Design review of a nanobody against a thiamine-binding protein domain-containing protein

An asparagine at the end of a helix stood out in this site on the target, a thiamine-binding protein domain-containing protein, because both CDR1 and CDR3 of the starting nanobody (VHH) met it. All structures were computed, and every statement about binding came from a prediction of the interface, not a measurement.

Target sequence: MATVTAGFQVLPNGKDVDTDGVIPKIVEVVQNSGLTYHVGPMETVIEGSIDDVFNVIKSAQQVGIDEGASDVLTNIKLHYHKDGVSIKDKLTHVNEGMQGK

Starting nanobody: QVQLVETGGGSVQAGDSLTLSCAASERFYFFAAIGWYRQVPGKEREPVAALRTHTGSTNYADSVEGRFTISRDNAKNTMYLRMSSLKPEDTAVYYCAALKLLSRDESEIYWGQGTQVTVSS

The predicted pose of the binder on its target:
């Protein structure tokens, strides 16, 4: 099964939701997914099968609802290649450029 | 604090079925894995069944495979162990367990109080 990478951001809405409090809980969900991940300033990136990746994202959305949001907007960027894509592969190009400089 | 509470234990006859339940104080998506262990007095606690929470994949001890099924209801925050074709050697205290990953190399297991299952000939 080819691995995909997905960058995602969960944006909970609602007058009773503590949006700053939701972020650490989403990170905890990702940490416990067992998938390779990277938490960035704008989004979280995860790597796995397409099913596993979407299961994690669904759980992250549910955190927003469970913490009081009335609705959740989730931005997802998915990178698929027939031979698989990994976070490490994406970073290899950056690292090679830095070494050549 | 994570709390796990087992229910459903009891005494049954060989060949009967029994279903154990475990209610968690936190949503299952906070755990890497959930599962069941059992312990016979004087012996070490042994794994029975496990479920990886985000993939849904399951793993069973050889002695119970084909007879026991782990499942969960995420909305009720409850997991189950359906035990069929019970044998006297299945007699034990059954514990539910939940695994959290604290870092790449560090993890923590939370345990319930246990529920007794007794299978008579």

Residues are numbered sequentially along each chain, not by an antibody scheme. Around that asparagine, Asn32, the target presented a largely helical surface, with nonpolar Val29, Val56 and Val63 among acidic Glu28, Asp52 and Asp66. A script chose the replacements, all in the binder, and each mutant was built from and compared with the best design so far, called the reference.

1. The replacement p.Leu101Lys changed a CDR3 leucine that lay against target Asn32 and hydrogen-bonded to it through the backbone. Predicted affinity rose, and the mutant became the reference. Lysine kept the bond but not the packing, while binder Ala32 gained its own backbone bond to Asn32. That bond may have helped, as may a polar side chain at a polar part of the site.

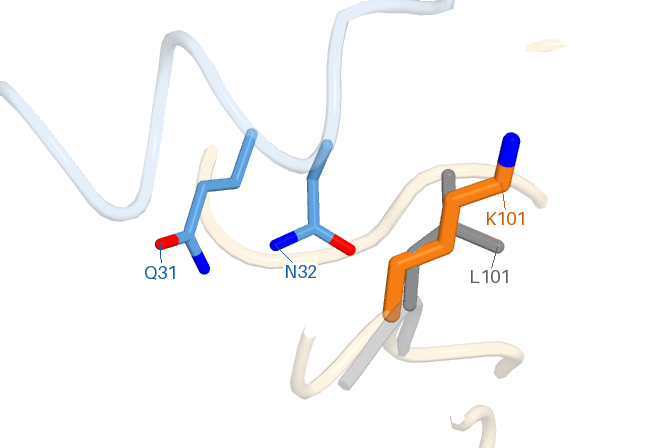
Close-up of p.Leu101Lys with target Gln31 and Asn32, showing the old side chain in gray, the new one in orange and target residues in blue. The close-ups each come from a single predicted structure, whose polar contacts are dashed; only those that persist from model to model count as bonds in the text.

2. In CDR1, p.Tyr29Arg replaced a tyrosine that rested on target Val29, Ser59, Gln62 and Val63 and hydrogen-bonded to Asp66. The predicted loss was large. Arginine formed a salt bridge with Asp66 and still touched Val29 and Gln62, but left Ser59 and Val63. Elsewhere, binder Arg104 gained packing and a hydrogen bond at target Tyr37. These additions apparently could not make up for the ring's fit.

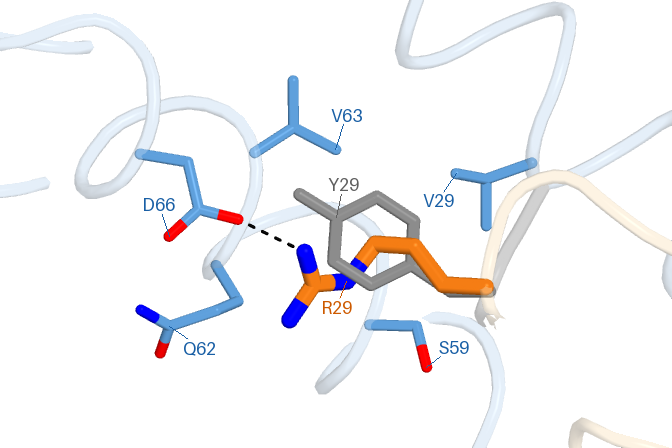
Close-up of p.Tyr29Arg with target Val29, Ser59, Gln62, Val63 and Asp66.

3. The mutant p.Ala32Pro/p.Leu102Tyr altered an alanine that touched target Asn32 and bonded to it through the backbone, and a CDR3 leucine that grazed target Gln31. It greatly underperformed in silico, and no reliable binding pose emerged. Proline lacks an amide hydrogen and restricts the backbone, so it may have disrupted the hold on Asn32, although the tyrosine's effect was not separated.

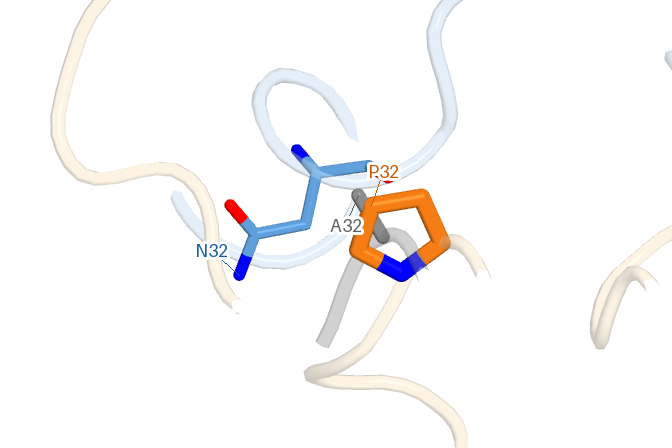
Close-up of p.Ala32Pro with target Asn32.

4. With p.Lys100Tyr, an aromatic residue took the place of the CDR3 lysine that formed a salt bridge with target Glu28. Predicted affinity fell. Tyrosine hydrogen-bonded to Glu28 and lay against both it and Asn32. Binder Tyr29 added packing on target Asp66, and binder Glu26 no longer sat near the like charge of Glu28. The lost charge pair was probably worth more than these changes together.

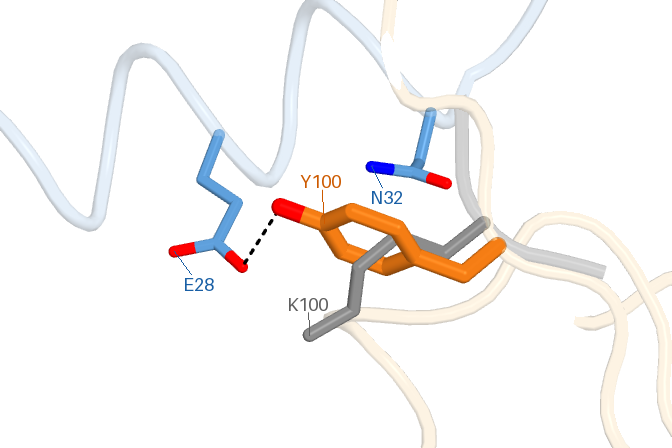
Close-up of p.Lys100Tyr with target Glu28 and Asn32.

5. The replacement p.Tyr29Glu exchanged the ring that contacted target Val29, Ser59, Gln62, Val63 and Asp66 for a carboxylate. A large predicted loss followed, and the binder could not be placed with confidence. A negative charge likely suited neither the valines, where it would have to shed water, nor the nearby Asp66.

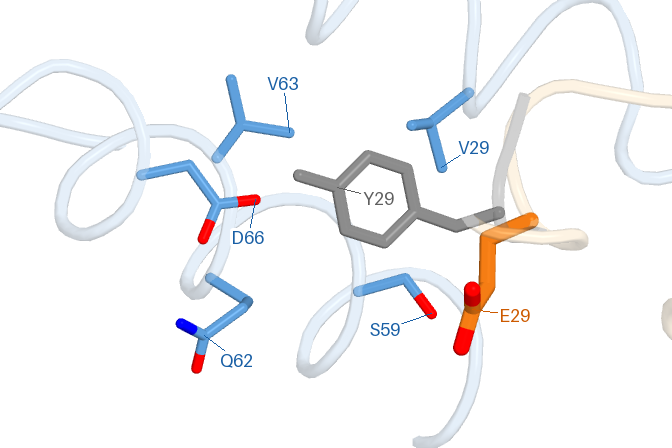
Close-up of p.Tyr29Glu with target Val29, Ser59, Gln62, Val63 and Asp66.

6. Both replacements in p.Arg27Leu/p.Phe30Asp lay in CDR1. The arginine had paired with target Asp66, while the phenylalanine had covered target Lys25, Glu28 and Val29 and made a backbone bond to Asn32. Predicted affinity fell steeply, leaving no trustworthy pose. Removing a salt bridge and putting an acid beside Glu28 in place of a ring were both plausible causes, and neither was isolated.

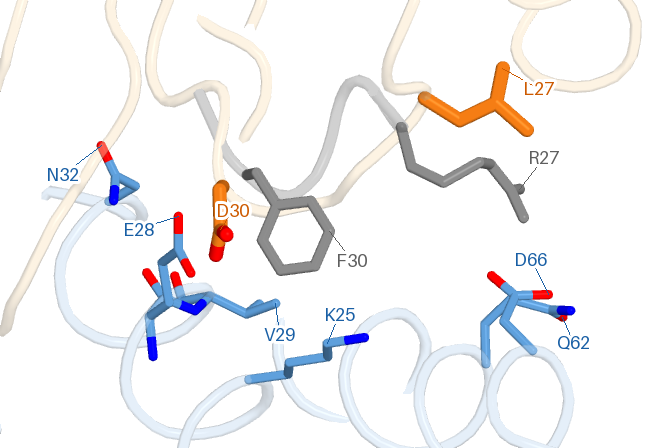
Close-up of p.Arg27Leu/p.Phe30Asp, laid onto the earlier design's pose, with target Lys25, Glu28, Val29, Asn32, Gln62 and Asp66.

7. In CDR2, p.His54Asn replaced a histidine that leaned on target Ser33 and bonded through its backbone to target Asn55. This mutant outperformed the reference in silico and was carried forward. Asparagine preserved those contacts and added hydrogen bonds to the target backbone at Asp52 and Val56. Its compact amide seemed to reach main-chain groups that the imidazole had not engaged.

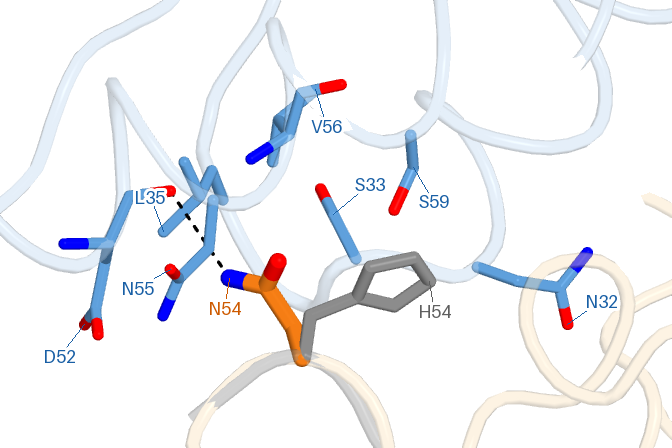
Close-up of p.His54Asn with target Asn32, Ser33, Leu35, Asp52, Asn55, Val56 and Ser59.

8. The mutant p.Ala33Thr/p.Thr55Ser changed a CDR1 alanine with no persistent target contact and a CDR2 threonine that only brushed target Asp52 and Asn55. It gave a predicted gain, and both replacements entered the reference. Binder Thr33 still made no lasting contact, and Ser55 brushed the same residues. The contacts did not explain the gain, and neither replacement could be credited alone.

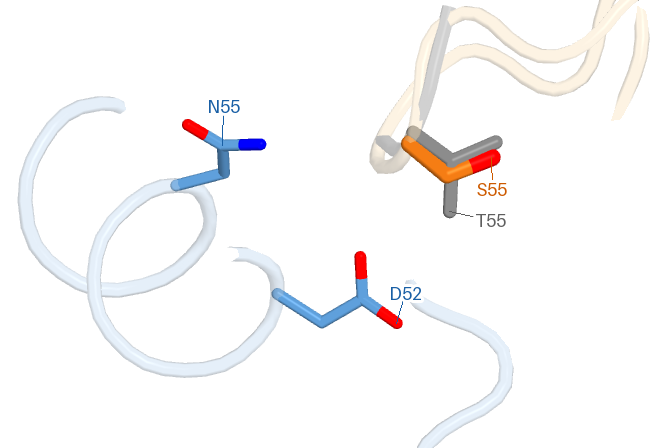
Close-up of p.Thr55Ser with target Asp52 and Asn55.

9. With p.Tyr29Leu, an aliphatic side chain replaced the tyrosine that spanned target Val29, Ser59, Gln62 and Val63 and bonded to Asp66. The result was a predicted loss. Leucine touched only Ser59 and Gln62, although binder Arg27 now packed against target Gln62 and Asp66, and binder Phe30 against target Val63. Nonpolar character seemed better tolerated here than charge, but insufficient without tyrosine's reach and hydroxyl.

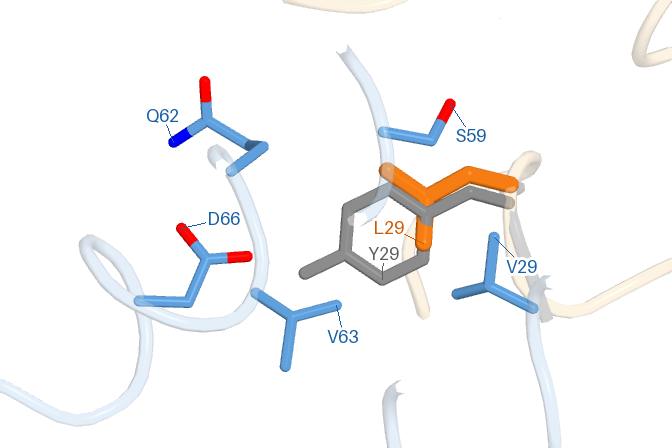
Close-up of p.Tyr29Leu with target Val29, Ser59, Gln62, Val63 and Asp66.

10. The replacement p.Asn54Arg changed the asparagine that touched target Ser33 and hydrogen-bonded with Asp52, Asn55 and Val56. Predicted affinity fell sharply, and the complex had no dependable pose. Despite the nearby acid of Asp52, arginine was probably too long for a position so close to the target backbone.

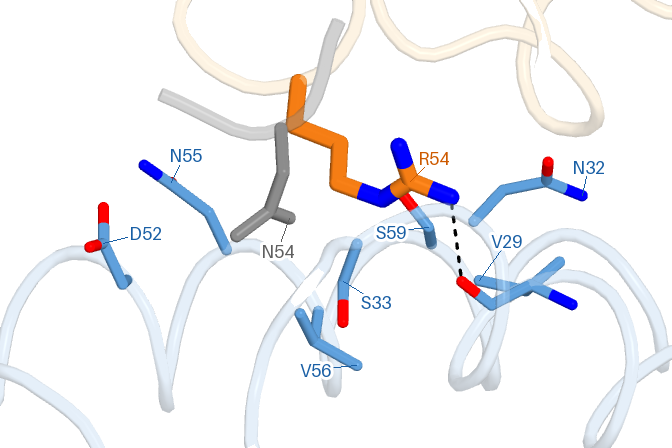
Close-up of p.Asn54Arg with target Val29, Asn32, Ser33, Asp52, Asn55, Val56 and Ser59.

11. In p.Thr53Ser, a methyl group was removed from a CDR2 residue in marginal contact with target Asn32. Predicted affinity was essentially unchanged, and the reference kept threonine. Serine made no consistent contact with the target, suggesting that the methyl had contributed little.

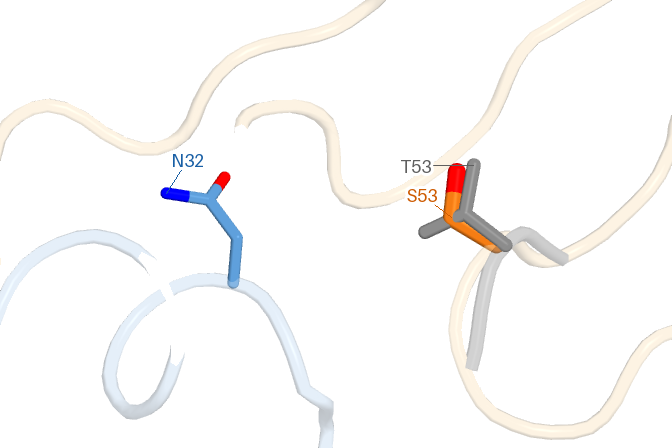
Close-up of p.Thr53Ser with target Asn32.

12. The mutant p.Arg27Phe/p.Arg104Ser replaced the CDR1 arginine that paired with target Asp66 and a CDR3 arginine that skimmed the target's Lys101. It underperformed in silico. Phenylalanine lay against Asp66 without complementing its charge, and serine had no stable contact. The missing salt bridge was the likelier cause, though the replacements were not tested separately.

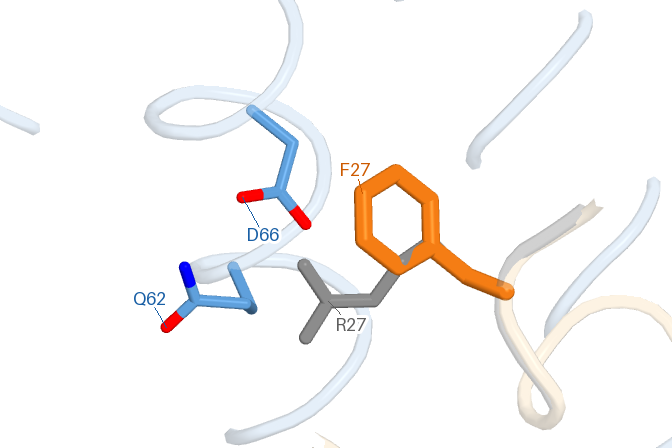
Close-up of p.Arg27Phe with target Gln62 and Asp66.

13. The replacement p.Phe30Tyr added a hydroxyl to the ring lying across target Lys25, Glu28 and Val29. The mutant was about level with the reference in silico and was not adopted. Tyrosine reproduced the packing and the backbone bond to target Asn32, so the shared ring appeared to matter more than the hydroxyl.

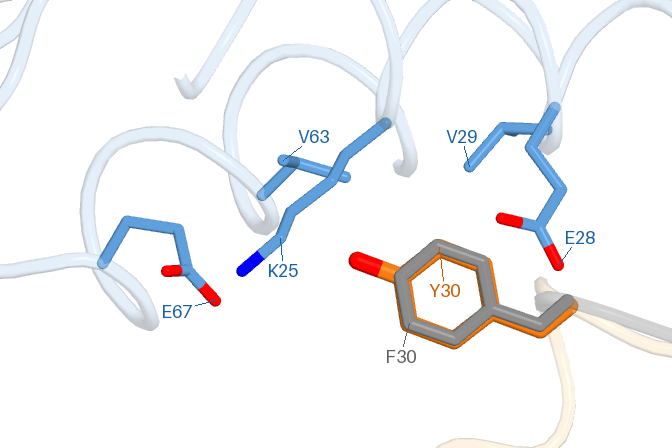
Close-up of p.Phe30Tyr with target Lys25, Glu28, Val29, Val63 and Glu67.

14. In p.Thr53Leu/p.Asn54Leu, leucines replaced the threonine that grazed target Asn32 and the asparagine that touched target Ser33 and bonded with Asp52, Asn55 and Val56. There was a large predicted loss. Binder Leu53 found no regular partner, while Leu54 packed against target Ser33, Leu35, Asp52 and Val56 without the hydrogen bonds. Binder Ala32 also lost its packing and bond with Asn32. Nonpolar contact apparently did not compensate, though either leucine could have contributed.

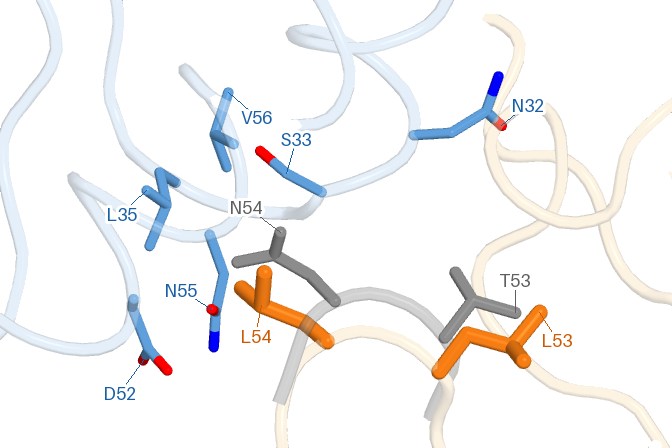
Close-up of p.Thr53Leu/p.Asn54Leu with target Asn32, Ser33, Leu35, Asp52, Asn55 and Val56.

15. With p.Asn54His, the starting residue returned in place of the asparagine bonded to the target backbone at Asp52 and Val56. Predicted affinity fell. Histidine rested on target Ser33 and Val56 and kept its backbone bond to Asn55, but the bonds to the target's main chain disappeared. This supported the inference that they underlay asparagine's advantage.

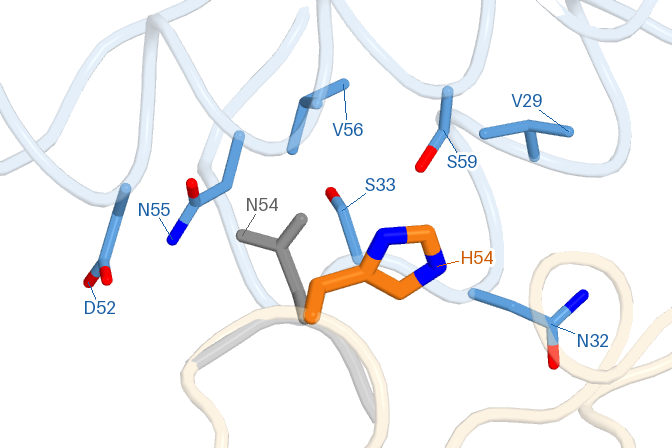
Close-up of p.Asn54His with target Val29, Asn32, Ser33, Asp52, Asn55, Val56 and Ser59.

16. The mutant p.Tyr29Arg/p.Lys100Tyr changed both the tyrosine contacting target Val29, Ser59, Gln62, Val63 and Asp66 and the lysine paired with target Glu28. It underperformed in silico by a wide margin and yielded no convincing pose. Each replacement had lowered predicted affinity alone in an earlier reference, and together they probably weakened the hold of both CDR1 and CDR3.

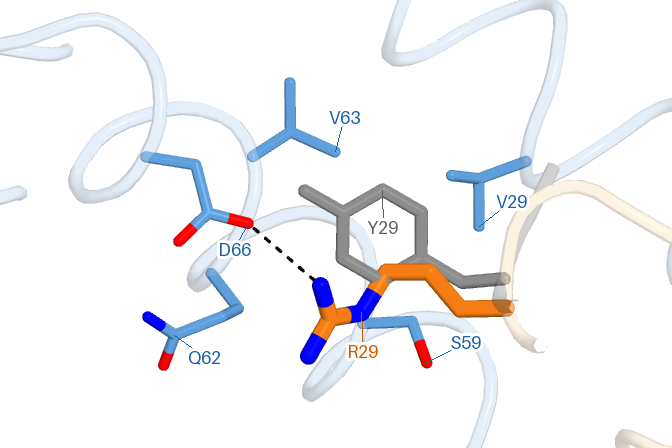
Close-up of p.Tyr29Arg with target Val29, Ser59, Gln62, Val63 and Asp66.

The best design overall was mutant 8, carrying p.Ala33Thr/p.His54Asn/p.Thr55Ser/p.Leu101Lys. It showed a large predicted gain over the starting nanobody, and its interface was modelled with confidence.

Final nanobody: QVQLVETGGGSVQAGDSLTLSCAASERFYFFATIGWYRQVPGKEREPVAALRTNSGSTNYADSVEGRFTISRDNAKNTMYLRMSSLKPEDTAVYYCAALKKLSRDESEIYWGQGTQVTVSS

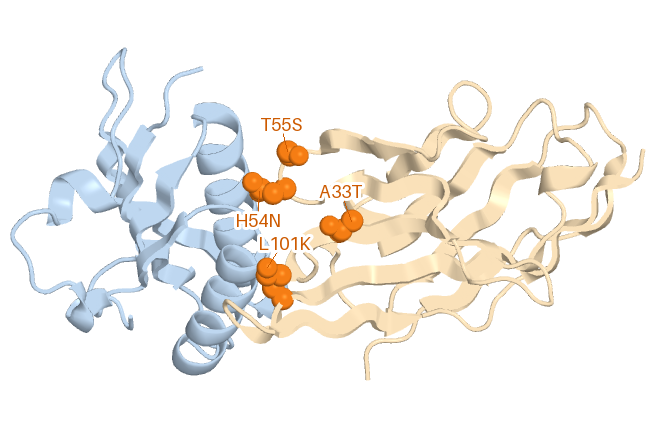
The whole final complex, with the target in pale blue, the binder in pale orange and side chains that differ from the start as orange spheres.

The predictions favored an aromatic center in CDR1. Binder position 29 did best with tyrosine, which covered target Val29 and Val63 while bonding to Asp66, and position 30 accepted phenylalanine or tyrosine. They also favored positive partners for the target's acids, with binder Lys100 at Glu28 and, on less direct evidence, binder Arg27 at Asp66.

At the polar part of the site, the predictions favored hydrogen bonds involving backbone. A compact asparagine at binder position 54 reached the target's main chain, and the backbones of binder Phe30, Ala32 and Lys101 held target Asn32. Lysine was preferred to leucine at binder position 101, while binder Thr33 and Ser55 were supported only as a pair. The binder changes to avoid were charge or a shorter aliphatic side chain at 29, bulkier residues at 54, aromatic packing in exchange for a salt bridge and, more tentatively, proline at 32 or an acid at 30.